# Nanobody variants against a clostridial ArsR family regulator

The target was an ArsR family transcriptional regulator from Clostridia.

Target sequence: MDKKELIAKYKERPITGGVFRITNTKNGKYLLGSGIDMKGSKNLFDFSVSTNSCFHLKLKKDWDLYGAKAFEFDVLDEIEKEPDQETKSFAEDLKILEQMWRERLGGDEY

Starting nanobody, numbered sequentially along the chain: QVQLVESGGGLVQVGGSLRLSCVVSGSIHRIILFGWYRQAPGKRREMVADILSTYNINYAGSVKGRFTISRDNAKKTSYLQMNNVKPEDTGVYYCRLVVRDDYWGQGTQVTVSS

Computed backbone of the complex, before any changes:
């Protein structure tokens, strides 16, 4: 596949955003988030763990106490962006989806 | 101009079945959630089932295994299949729609007789 075909294929790739949860496996507390690119969100979390750089300020106290490896990332839900939807509008949809998940989960949120 | 219309309610005998429908009309963004809630006389409105745009489903414990929620995004419609109904299922059933704003239907009465 030549370079021009690869670029065209990438531009046609559907954008998949979603809602993720980061769970402290030592105490069961969790952080909800949403992202317009779930693969990007997962990669960022994995990088944060590998470099021991706290993923989110809300986690800082427990990140320092229990270590990065106490935390696990999982995808709760994913949706594809419509091709003609603006990225800002898509992010708004994902925030609503995140709130619906917050209603489902309850419990100890950071 | 968003409208929700519930239908399919009525009288049903214990152990019987009903299928409720919630049809959405008007100009609307992505429907993030369809939900079904019910309210019996003298009781709080309670969640029965909901279904996300991703088809992830949540049921109240009291209906799990007996009721099935579904959605048809092309028709902007949600269905609640009620099987093996019990007297405690009696109440007004409301459709809930979540997009950017939260919308509720007018309700449809379900009465379960012995």
């Amino acid at each position: 596949m030549d370079k021009k075909e690869l670029i065209a294929k990438y531009k046609e790739r559907p954008i998949t955003g979603g809602v993720f949860r980061i769970t402290n496996t030592k105490n069961g507390k969790y952080l909800l988030g949403s992202g317009i690119d779930m693969k990007g969100s997962k990669n960022l979390f994995d990088f944060s763990v590998s470099t021991n750089s706290c993923f989110h300020l809300k986690l800082k106290k427990d990140w320092d106490l229990y270590g990065a490896k106490a935390f696990e990332f999982d995808v709760l839900d994913e949706i594809e962006k419509e091709p003609d939807q603006e990225t800002k509008s898509f992010a708004e949809d994902l925030k609503i989806l995140e709130q619906m998940w917050r209603e489902r989960l309850g419990g100890d949120e950071y | 101009q968003v409208q929700l219309v519930e239908s399919g309610g009525g009288l049903v005998q214990v152990g019987g079945s009903l299928r409720l429908s919630c049809v959405v009309s008007g100009s609307i963004h992505r429907i993030i959630l369809f939900g079904w809630y019910r309210q019996a006389p003298g009781k709080r409105r309670e969640m029965v089932a909901d279904i996300l745009s991703t088809y992830n489903i949540n049921y109240a414990g009291s209906v799990k295994g007996r009721f099935t929620i579904s959605r048809d995004n092309a028709k902007k419609t949600s269905y609640l299949q009620m099987n093996n109904v019990k007297p405690e299922d009696t109440g007004v059933y409301y459709c809930r729609l979540v997009v950017r704003d939260d919308y509720w239907g007018q309700g449809t009465q379900v009465t379960v007789s012995s």

All structures and outcomes described here were computed predictions, and none was measured in an experiment.

1. After the binder swaps R30->K and D50->V, predicted affinity was far lower than for the starting design. R30 in CDR1 had rested against target I79, hydrogen-bonded to Q85 and formed a salt bridge with D93, while D50 in CDR2 had paired with target R104. Lysine offers fewer hydrogen bonds than arginine and valine has no charge, but the variant could not be placed reliably, and neither swap could be singled out.

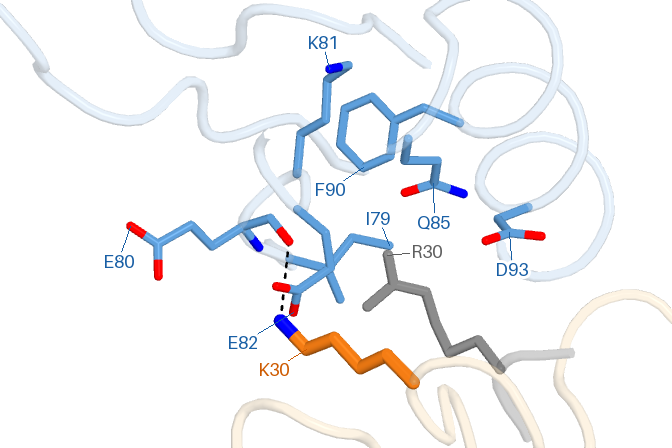
Binder swap R30->K, with the old side chain in gray, the new one in orange, and target residues including I79, Q85 and D93 in blue. Here and below, any dashes link polar atoms that lie close in one sampled model; the text counts only contacts that most of the models share.

2. The verdict on I32->L with T54->P was reduced predicted binding. I32 in CDR1 had lain against the target's helical I96 and L97, and T54 in CDR2 had hydrogen-bonded to target D77. Leucine branches differently and proline lacks a hydroxyl, but no dependable binding geometry emerged to show which mattered.

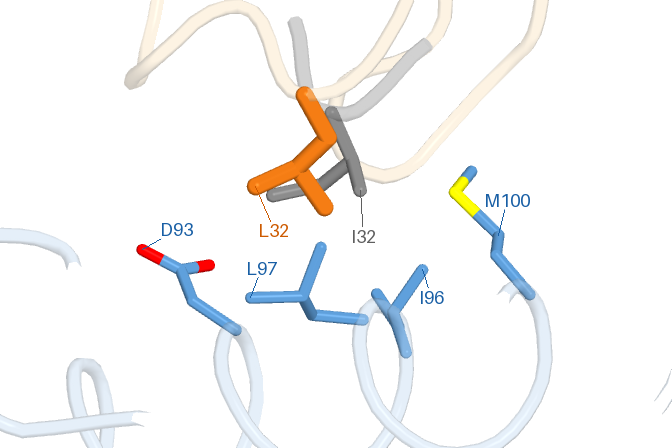
I32->L beside target D93, I96, L97 and M100.

3. The variant R100->K gave a predicted affinity gain and became the running best. In CDR3, arginine had hydrogen-bonded to target S89, paired with E92 and leaned on I96, whereas lysine only grazed E92 and I96. Binder I32 gained packing against target D93, but the contacts did not clearly explain the improvement.

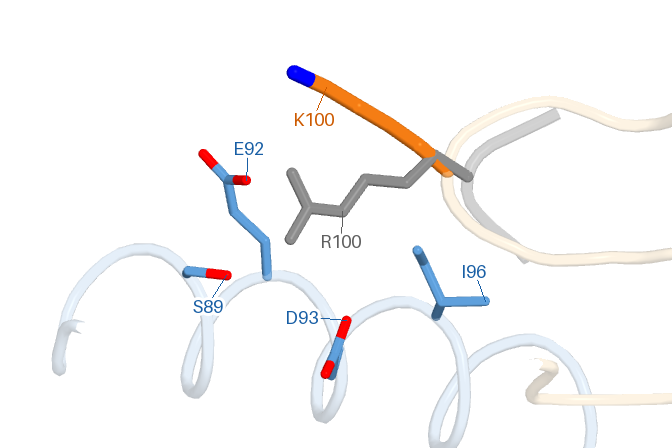
R100->K beside target S89, E92, D93 and I96.

4. Together, R30->P and D50->E pushed modelled binding sharply downward. No reliable complex was obtained. Proline could not reproduce the salt bridge from binder R30 to target D93, and glutamate kept the charge that had paired with target R104 but on a longer side chain. Either change could have contributed.

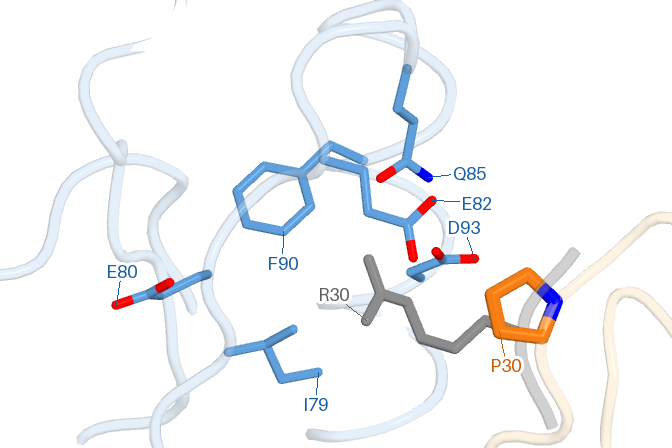
R30->P, overlaid on the earlier design's pose, near target I79, Q85 and D93.

5. With R30->W, predicted binding went down. Tryptophan still lay against target I79 but lost the hydrogen bond to Q85 and the salt bridge to D93. Target D93 paired with binder K100 instead and lost its contact with binder I32. The new charge pair apparently did not make up for the losses.

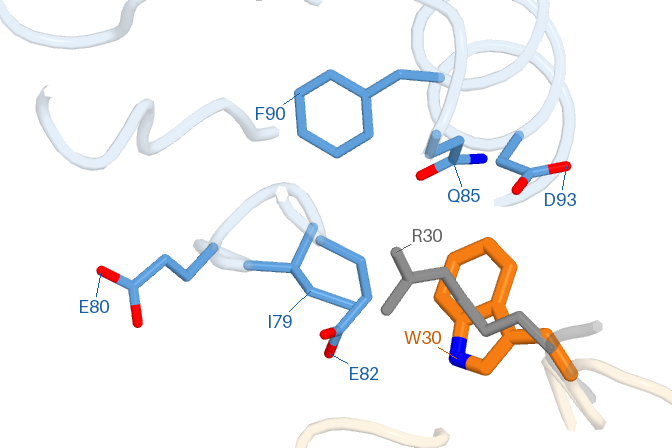
R30->W among target I79, Q85, F90 and D93.

6. After R30->I, the expected affinity was lower. Isoleucine also preserved the packing on target I79 without bonding to Q85 or D93. This suggested that hydrophobic contact supplied only part of what the site needed, and that arginine's charged tip supplied the rest.

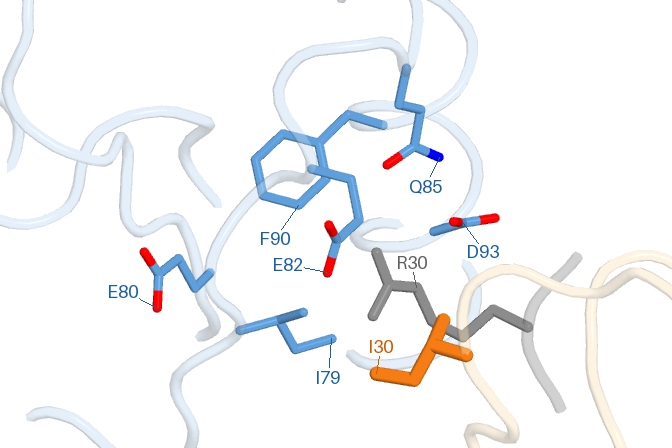
R30->I near target I79, Q85 and D93.

7. For K100->L, the computed verdict was reduced binding. Leucine packed against target I96, which lysine had only brushed, but the salt bridge between binder R96 in CDR3 and target E103 disappeared. That loss, or the removal of a positive charge near target E92, may have outweighed the closer packing.

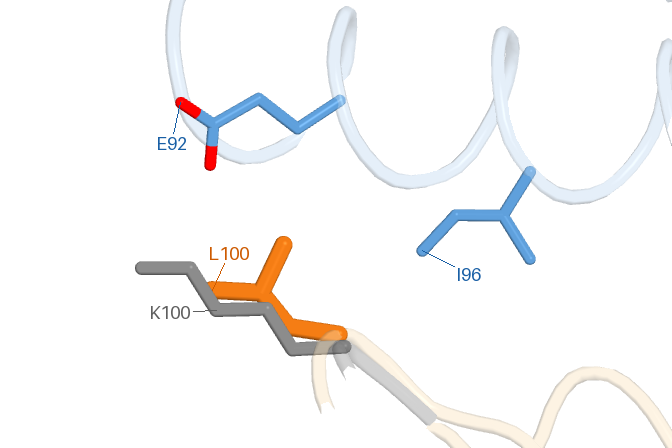
K100->L beside target E92 and I96.

8. The variant with L52->A and R96->Y showed a large predicted affinity loss. L52 in CDR2 had nestled among target L97, M100, W101 and R104, and binder R96 had paired with target E103. The swaps removed both hydrophobic bulk and a complementary charge, plausibly at a cost, although the variant's placement was too uncertain to assign new contacts.

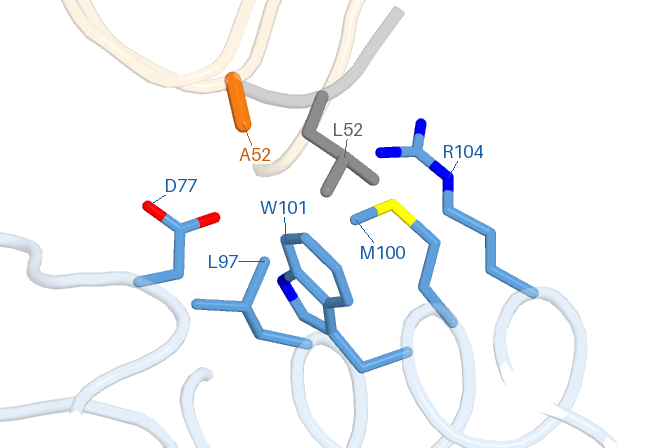
L52->A among target L97, M100, W101 and R104.

9. The swap F34->W moved predicted binding upward and joined K100 in the running best. Neither residue at this CDR1 position kept a steady contact with the target. Elsewhere, binder R30 gained a hydrogen bond to the backbone of target E80, and binder K100 gained hydrogen bonds to target S89, including its backbone. The larger ring may have acted indirectly, by adjusting how the binding loops sat.

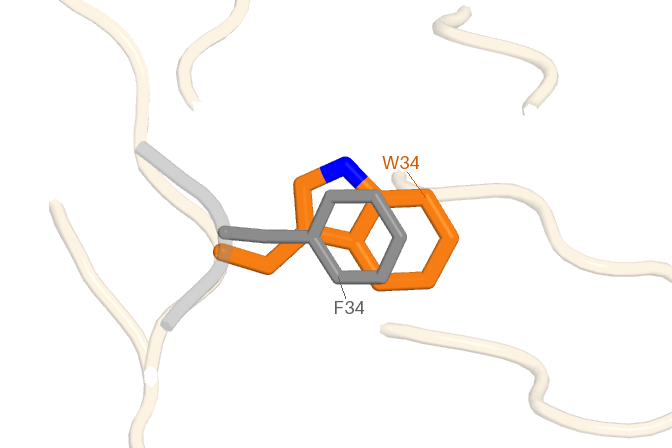
F34->W, with no target residue near enough to be drawn.

10. With L33->A and R96->K, modelled binding fell. In CDR1, alanine still contacted target M100 as leucine had, but lysine at binder position 96 lost the salt bridge to target E103 and found no steady partner. Binder K100 also lost its bonds to target S89 and D93. These polar losses were a plausible cause, with lysine perhaps too short to stand in for arginine.

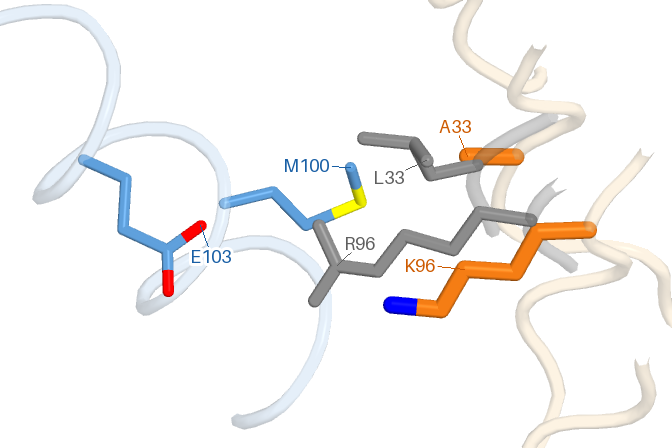
L33->A and R96->K beside target M100 and E103.

11. After T54->P and N58->F, both in CDR2, predicted affinity was higher, and the pair was carried forward. Proline gave up threonine's hydrogen bond to target D77 and only skimmed the strand from D77 to I79. Phenylalanine kept asparagine's contact with target R104 and added W101, while binder N56 lost its packing on W101 and its backbone hydrogen bond with R104. Aromatic packing may have outweighed the lost bonds, but neither swap was tested alone.

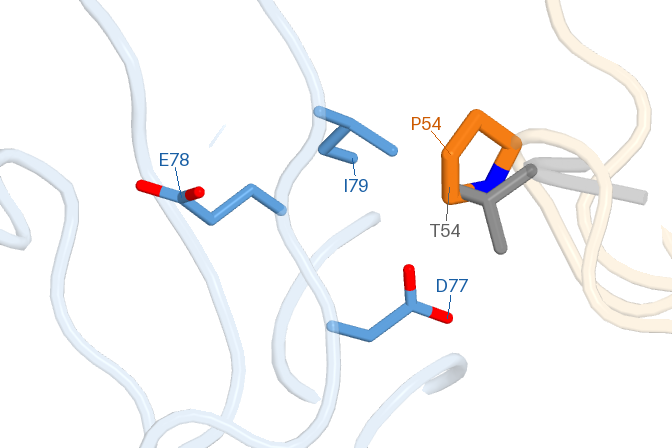
T54->P beside target D77, E78 and I79.

12. The verdict on R30->Y was greatly reduced predicted binding. Arginine had engaged target I79, the E80 backbone, Q85 and D93, whereas tyrosine made only a glancing contact with D93. Binder N56 regained target W101, but binder R96 lost its salt bridge to target E103. A rigid, neutral ring seemed a poor match for this acidic site.

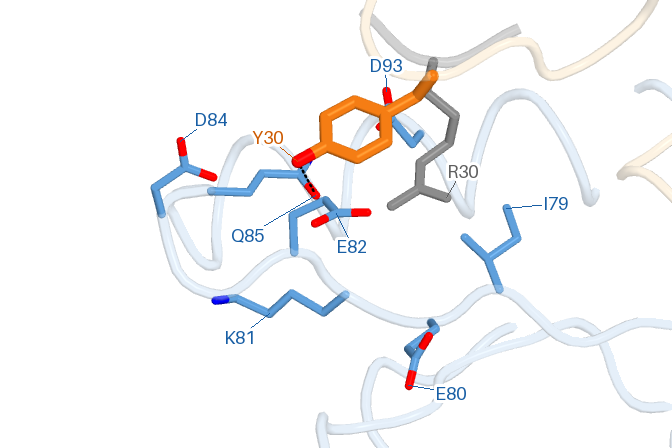
R30->Y among target I79, E80, Q85 and D93.

13. The variant R30->N produced a predicted affinity loss. Asparagine only brushed target E82, Q85 and D93, replacing none of arginine's bonds. Again, binder N56 picked up target W101 while binder R96 parted from target E103. Polarity without arginine's length and charge appeared insufficient.

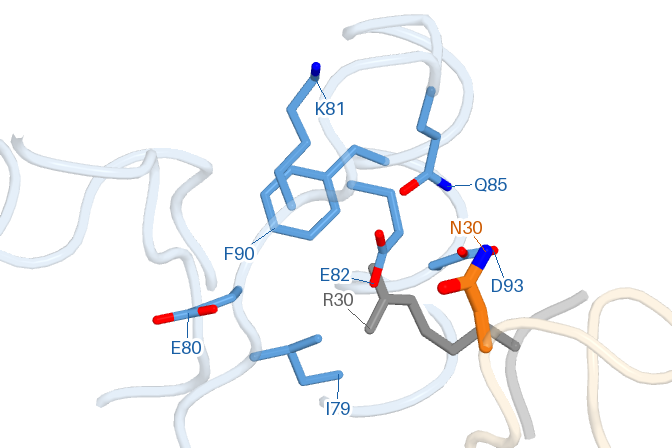
R30->N near target E82, Q85 and D93.

14. Combining R30->Q with N56->L drove computed binding steeply downward. Glutamine lacked the charge that had paired with target D93, and leucine lacked the amide of binder N56, a CDR2 residue that had hydrogen-bonded to target D77. Without a trustworthy model of the complex, both explanations remained tentative.

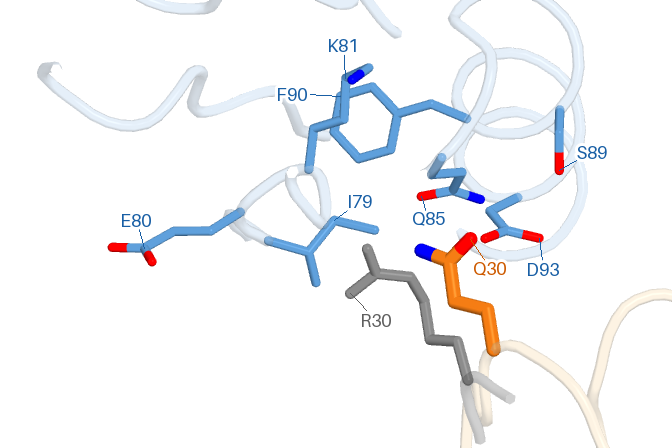
R30->Q, overlaid on the earlier design's pose, near target I79, Q85 and D93.

15. With R30->Y and L52->F, predicted binding dropped far below the running best. The variant had no well-defined position on the target. Tyrosine alone had already caused a large loss, so the result said little about whether phenylalanine could fit leucine's place among target L97, M100, W101 and R104.

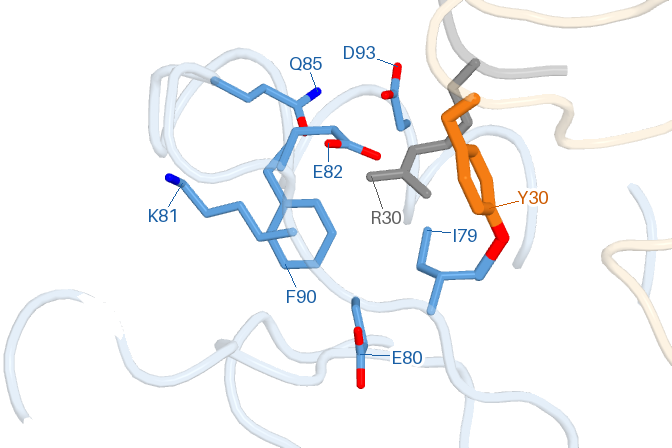
R30->Y beside target I79, E80, Q85 and D93.

16. After S53->G and V99->T, the expected affinity was higher, and this variant became the running best. In CDR2, serine had lightly touched target D77, I79 and L97, and glycine still grazed D77 and L97. In CDR3, threonine skimmed target I96 as valine had. The gains lay nearby, where binder P54 settled against target I79 and binder N56 against target W101. Glycine's flexibility may have let CDR2 fit more closely, although the two swaps were not separated.

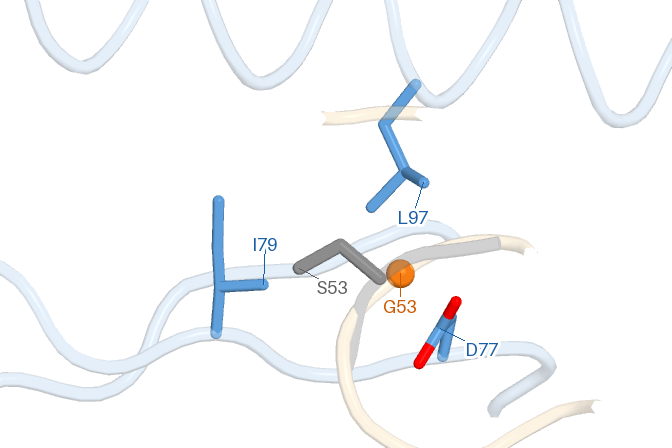
S53->G beside target D77, I79 and L97.

17. For D101->G, the verdict was essentially unchanged predicted binding, and the swap was not kept. Neither residue at this CDR3 position held a steady contact with the target, which was consistent with the charge being dispensable.

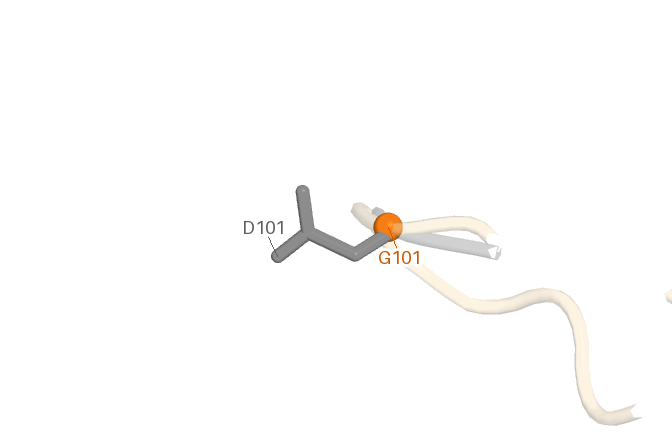
D101->G, with no target residue close enough to be shown.

18. The variant Y55->V roughly matched the running best in predicted affinity and was not adopted. In CDR2, tyrosine had only grazed target D77 and E78, and valine grazed D77 alone. Binder N56 lost its hydrogen bond to target D77, suggesting that neither this bond nor the ring was essential.

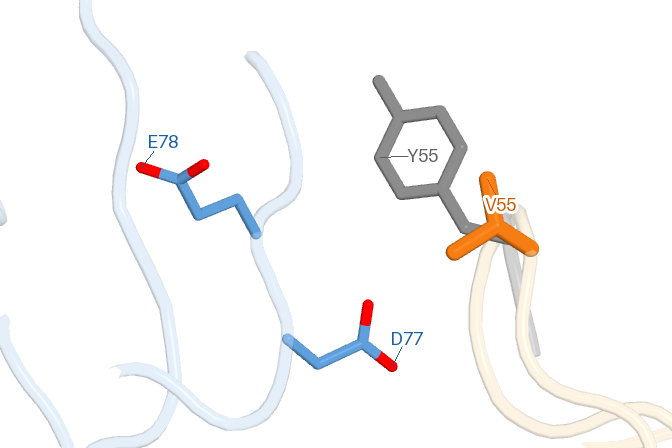
Y55->V beside target D77 and E78.

19. On its own, L33->A left modelled binding about where it was, and leucine was retained. Alanine still contacted target M100. Binder Y37 gained a hydrogen bond to target R104, against which binder M47 and D50 also packed, while binder L52 lost target L97. This tolerance pointed to R96->K as the likelier cause of the loss in variant 10, although the background had since changed.

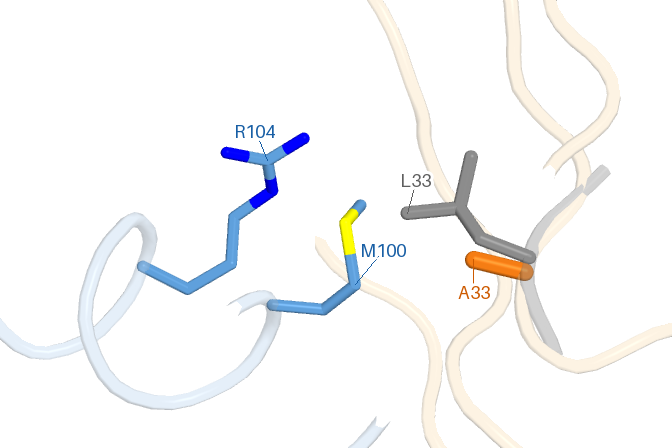
L33->A beside target M100 and R104.

The overall best was variant 16, which carried F34->W, S53->G, T54->P, N58->F, V99->T and R100->K. Its predicted binding was far better than that of the starting design, and its interface was modelled with confidence.

Final sequence: QVQLVESGGGLVQVGGSLRLSCVVSGSIHRIILWGWYRQAPGKRREMVADILGPYNIFYAGSVKGRFTISRDNAKKTSYLQMNNVKPEDTGVYYCRLVTKDDYWGQGTQVTVSS

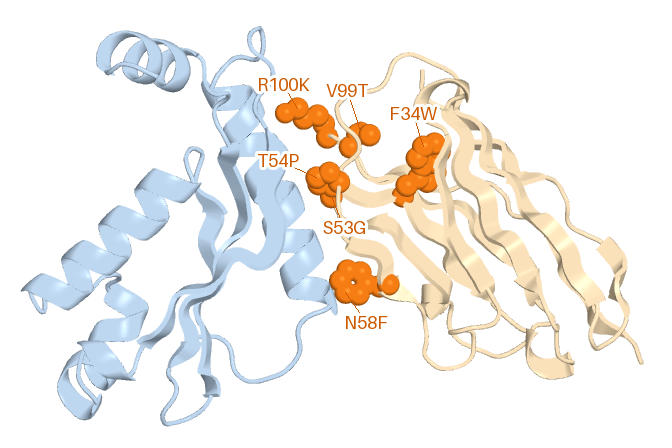
The whole final complex, with the target in pale blue, the binder in pale orange and the side chains that differ from the start as orange spheres.

The predictions favored a hydrophobic center bordered by complementary charges. Binder I32, L33, L52 and V98 covered the helical patch formed by target I96, L97, M100 and W101, and the aromatic binder F58 lay against target W101 and R104. Among the charges, the clearest preference was for arginine at binder position 30, reaching target I79, E80, Q85 and D93. Binder R96 paired with target E103, and binder D50 with target R104, though neither was changed alone. At binder position 100, lysine fared better than arginine or leucine and ultimately engaged target S89, E92 and D93.

The predictions also favored tryptophan at binder position 34, P54 together with F58, and G53 together with T99, while binder positions 33, 55 and 101 tolerated smaller side chains. They disfavored every variant that replaced R30, whether with an aromatic, aliphatic or polar residue, along with leucine at position 100 and the paired swaps that altered binder I32, D50, L52 or R96.